Side-chain changes in a minibinder against a Nocardia WhiB family regulator

The target was a WhiB family transcriptional regulator from Nocardia.

Target sequence: MSGTVLPDPTTFPDRACRGVPLDVFFPSRRKPDADARAKAICAGCPRLAACAAWAIPEVLAGRLSYSITAGVPMPPLTGGGVSPRKALREEAAAALAEVVRTARPIRLEGAA

Starting binder sequence: NIPTERTQADMIQAVHAVVDEERDAHPDGADDDDIIARIRREIARQFPGYSADFAVDFFRRNLAN

A model of the two together, with the target as the first chain:
Amino acid sequence: MSGTVLPDPTTFPDRACRGVPLDVFFPSRRKPDADARAKAICAGCPRLAACAAWAIPEVLAGRLSYSITAGVPMPPLTGGGVSPRKALREEAAAALAEVVRTARPIRLEGAA
Amino acid sequence: NIPTERTQADMIQAVHAVVDEERDAHPDGADDDDIIARIRREIARQFPGYSADFAVDFFRRNLAN
């Protein structure tokens, strides 16, 4: 069975981050509250769950770092520009999984 | 070459990695010109055929002291 790659969120025309400078989503870690705008934008995004779901395999593979993705900070690279530490990648993936759960519409859970 | 938004995001990750490494190596203060030179080398290595100007501009706007 061939694997299915989830669509890159930069292709979602209704994404809340559309037209916002990329700088916002790669805030300086040395400036207080630098991530606040990115988190607020992601929190109001109609594609929040889809973005978080896309990000899980990407962060686990070590391909996402430093950004605020789906409202979650992605881990830094280790020295020399290699992949982030595995424990940090797993922690970020768990946070993204929580975003998927809490942003997903509750249509099939109804006891009806 | 004109980078896609995805490629620009990847360049920014590389910029942050350089900045972290240089500042860790120089706890009393890394020289911004040395950081910029290293950014140019890493962009040339990781993204052959792309100008480093986008990455350098990002550093100057967001991470320079």

Every structure and outcome described here came from computational prediction, and none was measured in a laboratory.

The first round changed binder Asp31 to Ser and gave a predicted gain in affinity. Neither side chain at this loop position made lasting contact with the target, and binder Asp20 stopped resting against target Tyr66, so the contacts did not explain the gain. The variant became the parent, the design on which further changes were made.

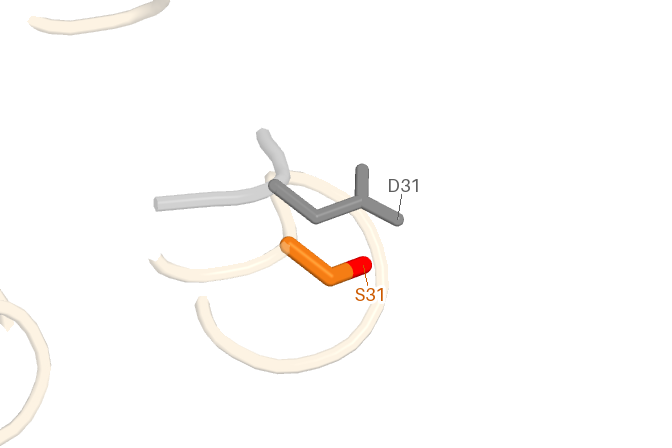
Binder Asp31 to Ser, with the old side chain gray and the new one orange; target residues, blue in the close-ups, are too distant to appear here. Each close-up shows one of several predicted models, with close polar atoms joined by dashes; some don't hold up in repeat predictions, and the text doesn't count them.

Changing binder Gln13 to Leu caused a large predicted loss, and the parent was retained. From the first helix, the glutamine had lain against target Phe26, Leu64, Ser65 and Tyr66 and hydrogen-bonded to the backbone of Arg63 and Ser65. With leucine, the binder could not be placed reliably. The likely cause was the loss of the amide, since a hydrocarbon side chain cannot satisfy backbone polar groups.

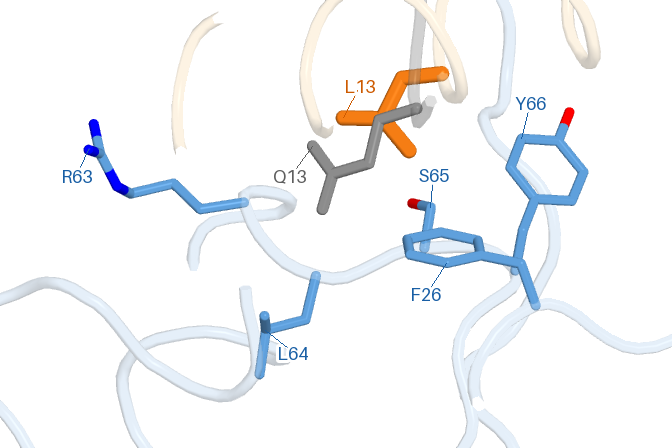
Binder Gln13 to Leu, with target Phe26, Arg63, Leu64, Ser65 and Tyr66.

The third round combined binder Asp24 to Thr with Leu63 to Gln, and predicted affinity was far lower. Asp24 had only grazed target Gly79, and threonine made no persistent contact. Position 63 brushed target Arg30 with either side chain. Such marginal differences did not account for the loss, and neither change was kept.

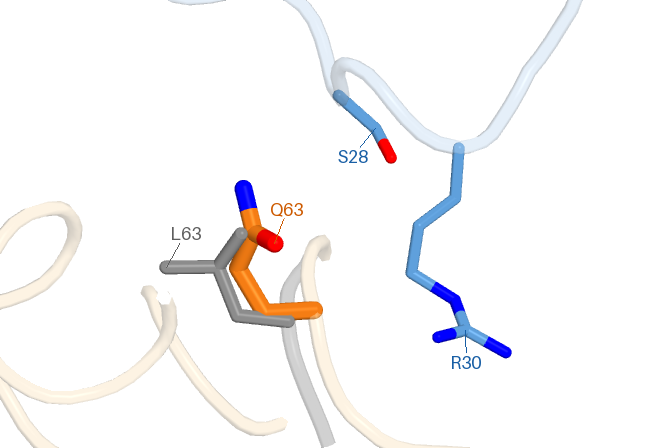
Binder Leu63 to Gln, with target Ser28 and Arg30.

Binder Glu5 to His, together with Arg61 to Asn, was expected to reduce affinity sharply. Glu5 had formed a salt bridge with target Arg15 and lain against Thr10 and Leu22, while Arg61, in the third helix, had paired with target Asp23. Neither replacement engaged the target. The binder shifted, gaining contacts around target Phe26, Ser28 and Arg30, but its Arg6 left target Asp8 and Trp54. The charge pairs probably helped to hold the pose, although their separate contributions were unresolved. The variant was discarded.

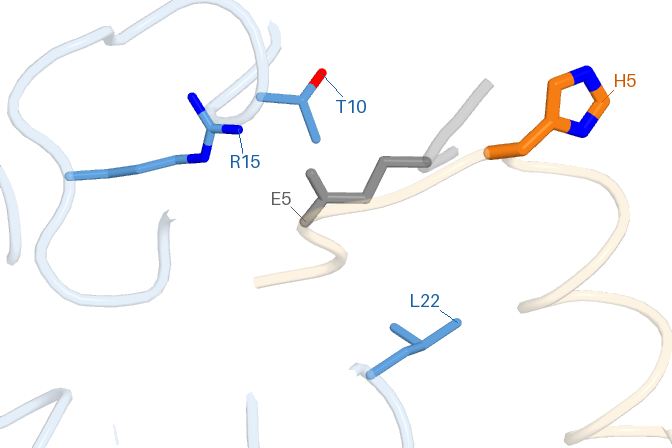
Binder Glu5 to His, with target Thr10, Arg15 and Leu22.

A large predicted loss followed the change of binder Phe58 to Leu, which was not adopted. The ring, projecting from the third helix, had covered target Asp23 and Phe26, whereas leucine reached only Asp23. Despite some new contacts elsewhere, binder Gln13 also lost its hydrogen bond to the backbone of target Arg63. An aromatic ring here appeared to provide reach and surface that leucine lacked.

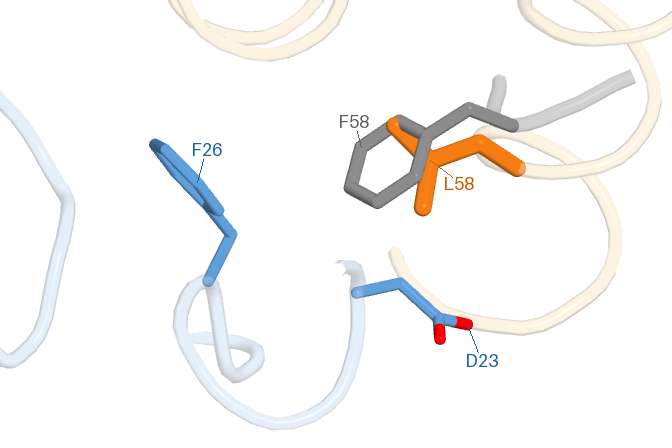
Binder Phe58 to Leu, with target Asp23 and Phe26.

With binder Ile12 changed to Val and Leu63 to Thr, the design ranked lower than the parent and was set aside. Ile12 had spanned target Leu22 and Phe26, but the smaller valine met only Phe26. Binder Phe54 gained contact with target Leu22 as binder Glu5 lost it, and Thr63 lacked the faint contact with target Arg30. Poorer coverage of the hydrophobic patch was a plausible cause, though not an isolated one.

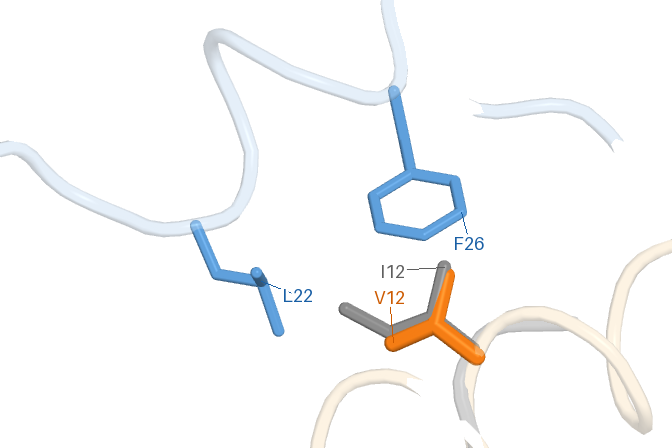
Binder Ile12 to Val, with target Leu22 and Phe26.

The seventh round changed binder Ala9 to Ile and His16 to Phe, and predicted affinity was higher. Both positions lay in the first helix. Alanine had touched only target Phe26, and isoleucine added Leu22. Histidine had rested on target Tyr66, whereas phenylalanine also met Phe26 and Arg29. The greater nonpolar surface probably suited these exposed hydrophobic and aromatic groups, but the gain could be credited only to the pair. Both changes joined Ser31 in the new parent.

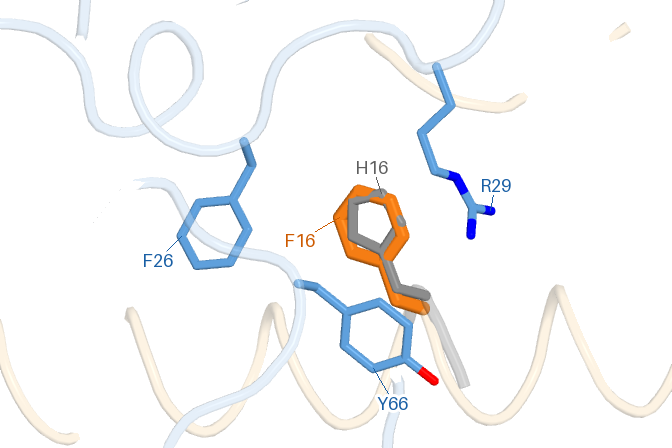
Binder His16 to Phe, with target Phe26, Arg29 and Tyr66.

Changing binder Asp20 to Asn produced a predicted loss, leaving the parent in place. The aspartate, further along the first helix, had formed a salt bridge with target Arg29 and a hydrogen bond with Tyr66. Asparagine merely skimmed Tyr66. Binder Phe16 also lost contact with target Arg29, although binder Asn62 gained a backbone hydrogen bond with target Ser28. Because the two side chains are similar in size, the result pointed to the charge, which may have held the arginine beside the ring.

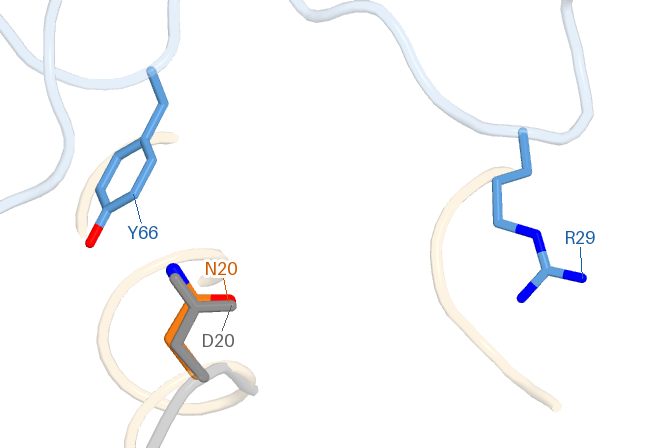
Binder Asp20 to Asn, with target Arg29 and Tyr66.

The pairing of binder Phe16 to Asp with Phe58 to Val ranked far lower and was dropped. Asp16 retained only target Tyr66, giving up Phe26 and Arg29, while Val58 lost target Phe26 and scarcely reached Asp23. New contacts from binder Ala17 and Asp20 to target Tyr66 evidently did not compensate. Withdrawing both rings from around target Phe26 was the likely cause.

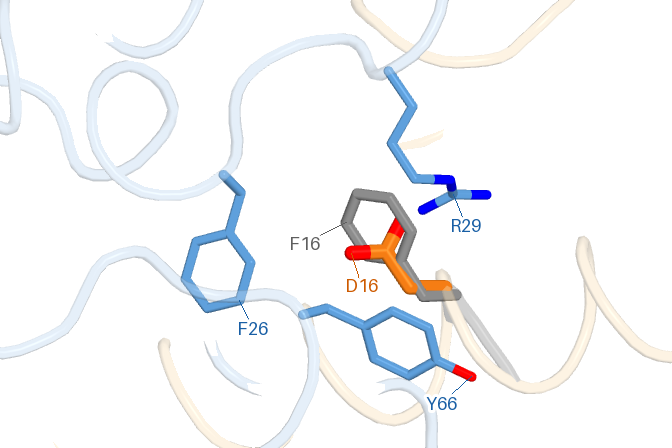
Binder Phe16 to Asp, with target Phe26, Arg29 and Tyr66.

In the tenth round, binder Arg6 to Tyr and Phe16 to Tyr together brought a large predicted loss. Arg6 had formed a salt bridge with target Asp8 and leaned on Trp54. Tyr6 touched and hydrogen-bonded to Asp8, but offered no charge and missed Trp54. Tyr16 preserved the contacts of phenylalanine and added hydrogen bonds to the backbone of target Phe26 and Pro27. The contacts thus cast more suspicion on position 6, without clearing position 16, and neither change was carried forward.

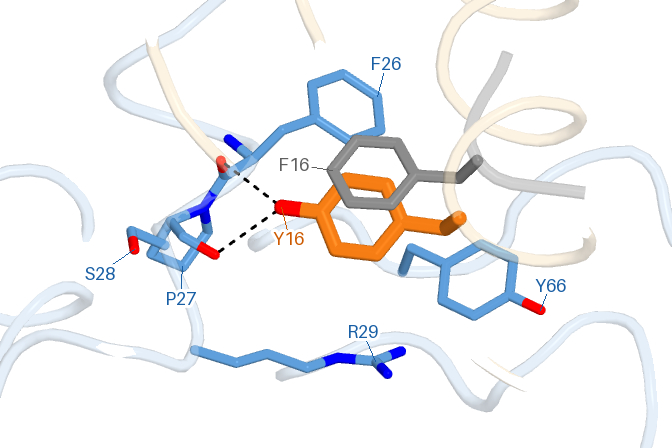
Binder Phe16 to Tyr, with target Phe26, Pro27, Ser28, Arg29 and Tyr66.

Predicted affinity was essentially unchanged when binder Phe16 was changed to Trp and Phe54 to Tyr. Tryptophan met target Phe26, Arg29 and Tyr66, as phenylalanine had, and position 54 in the third helix remained at the fringe of target Leu22. Binder Ala17 and Asp20 settled against target Tyr66. The site seemed to accept a larger ring without evident benefit, and the parent stood.

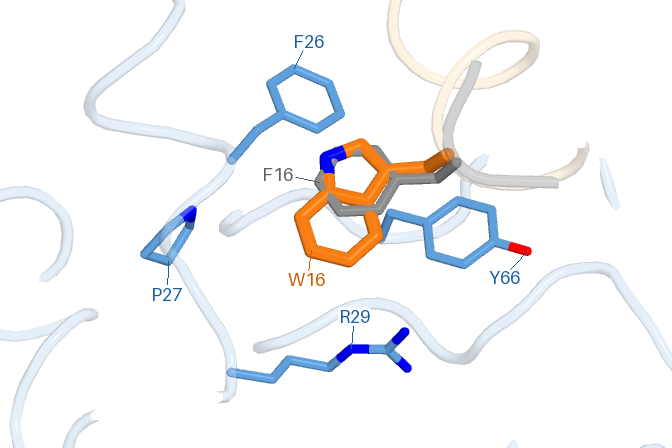
Binder Phe16 to Trp, with target Phe26, Pro27, Arg29 and Tyr66.

Binder Asp20 to His, combined with Leu63 to Gln, was expected to reduce affinity greatly and was not kept. Histidine lay against target Tyr66 but reproduced neither the hydrogen bond to it nor the salt bridge with Arg29. Binder Phe16 again lost target Arg29, and binder Asn62 lost its hydrogen bond to target Asp23. This agreed with a need for negative charge at position 20. However, Gln63, though out of contact, had also featured in the large loss of the third round and may have contributed.

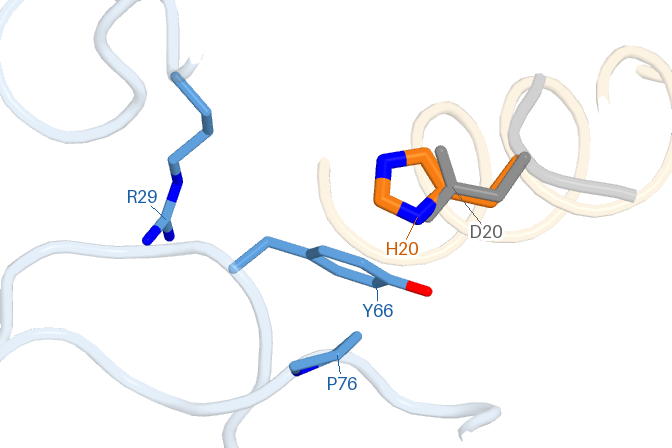
Binder Asp20 to His, with target Arg29, Tyr66 and Pro76.

The thirteenth round changed binder Ile12 to Glu and Phe16 to Tyr, for a large predicted loss. Glutamate still touched target Leu22 and Phe26, but brought a charge onto this hydrophobic patch and close to the like charge of target Asp23. Tyr16 kept target Phe26 and Tyr66 and hydrogen-bonded to the backbone of Pro27, but lost Arg29. Repulsion offered a reasonable explanation, although tyrosine had now appeared in two heavily penalized variants. The parent was retained.

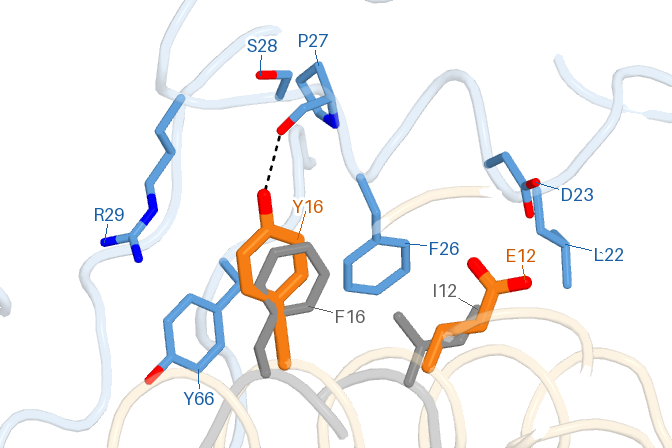
Binder Phe16 to Tyr and Ile12 to Glu, with target Leu22, Asp23, Phe26, Pro27, Ser28, Arg29 and Tyr66.

Changing binder Asp20 to Thr and Arg61 to Ala lowered predicted affinity, so neither was adopted. Threonine only brushed target Tyr66 and no longer paired with Arg29, while alanine gave up the salt bridge with target Asp23. The neighboring contacts of binder Phe16 with target Arg29 and binder Asn62 with target Asp23 also suffered. The missing charge pairs probably explained the loss, which was nevertheless milder than that of the variant carrying His20 and Gln63.

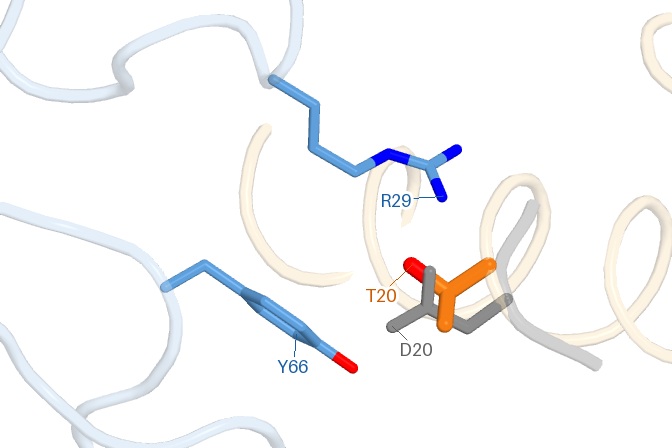
Binder Asp20 to Thr, with target Arg29 and Tyr66.

The design carrying binder Glu5 to Asp and Ile12 to Gln ranked far below the parent and was discarded. The shorter aspartate kept the salt bridge with target Arg15 and the contact with Thr10, but no longer reached Leu22. Glutamine still met target Leu22 and Phe26, now with a polar group. Both changes plausibly weakened the nonpolar cover of this patch, even with the charge pair intact.

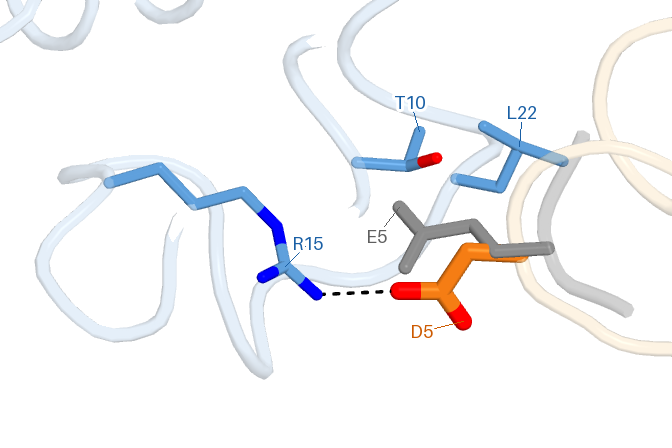
Binder Glu5 to Asp, with target Thr10, Arg15 and Leu22.

Binder Gln13 to Pro led to a large predicted loss and was not retained. Proline touched target Phe26 and Tyr66 but could not hydrogen-bond to the backbone of Arg63 and Ser65. It also tends to distort a helix, which may explain why binder Glu5 and Phe16, on either side, lost target Leu22 and Arg29 respectively.

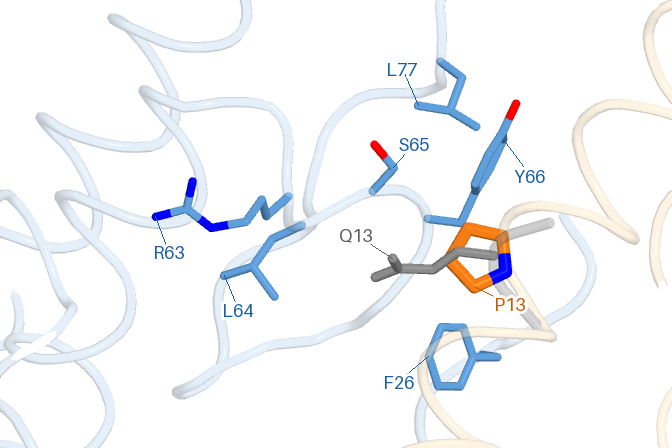
Binder Gln13 to Pro, with target Phe26, Arg63, Leu64, Ser65, Tyr66 and Leu77.

Predicted affinity was lower with binder Ile9 changed to Leu and Leu63 to Ala, and the parent stood. Leucine met target Leu22 and Phe26 just as isoleucine had, and position 63 was out of contact before and after. Binder Asn62 lost its hydrogen bond to target Asp23, but the contacts did not reveal which change was responsible.

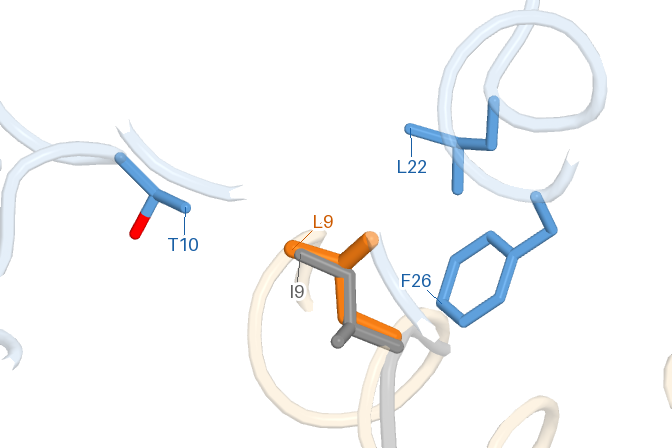
Binder Ile9 to Leu, with target Thr10, Leu22 and Phe26.

Changing binder Gln13 to Trp was expected to reduce affinity substantially, and the variant was dropped. The bulky ring lay against target Arg63 and Ser65 without hydrogen-bonding to their backbone, and contact with Phe26 disappeared. As with leucine and proline, the result suggested that nonpolar surface could not replace the glutamine amide.

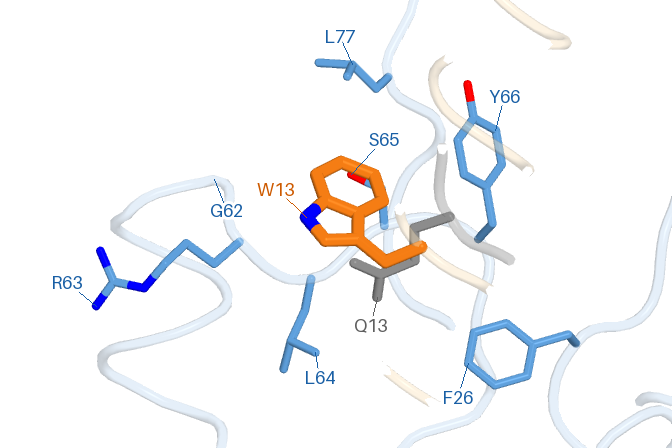
Binder Gln13 to Trp, with target Phe26, Gly62, Arg63, Leu64, Ser65, Tyr66 and Leu77.

The best design overall was therefore that of the seventh round, carrying Ala9 to Ile, His16 to Phe and Asp31 to Ser. It ranked far higher than the starting binder, and its interface was predicted with confidence.

Final binder sequence: NIPTERTQIDMIQAVFAVVDEERDAHPDGASDDDIIARIRREIARQFPGYSADFAVDFFRRNLAN

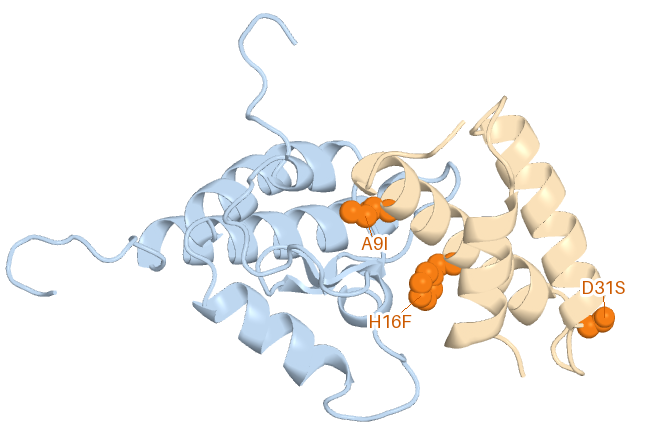
The final complex, with the target pale blue, the binder pale orange and side chains that differ from the start shown as orange spheres.

Taken together, the predictions favored a hydrophobic center over target Leu22 and Phe26, supplied by binder Ile9 and Ile12 and flanked by aromatic rings at positions 16 and 58. Tryptophan appeared tolerable at position 16. They also favored Gln13, whose amide reached the backbone of target Arg63 and Ser65. Around this center they favored complementary charges: binder Glu5 with target Arg15, binder Arg6 with target Asp8, binder Asp20 with target Arg29, and binder Arg61, beside the hydrogen-bonding Asn62, with target Asp23.

The evidence was most direct for binder Gln13, Asp20 and Phe58, each of which was changed alone, while the other interface preferences rested on paired changes. The predictions argued against replacing Gln13, removing the charge pairs, shrinking the side chains that covered the hydrophobic patch, or placing polar and especially acidic groups at position 12. Variants with Tyr16 or a replacement for Leu63 also consistently ranked lower, although neither kind of change was examined by itself.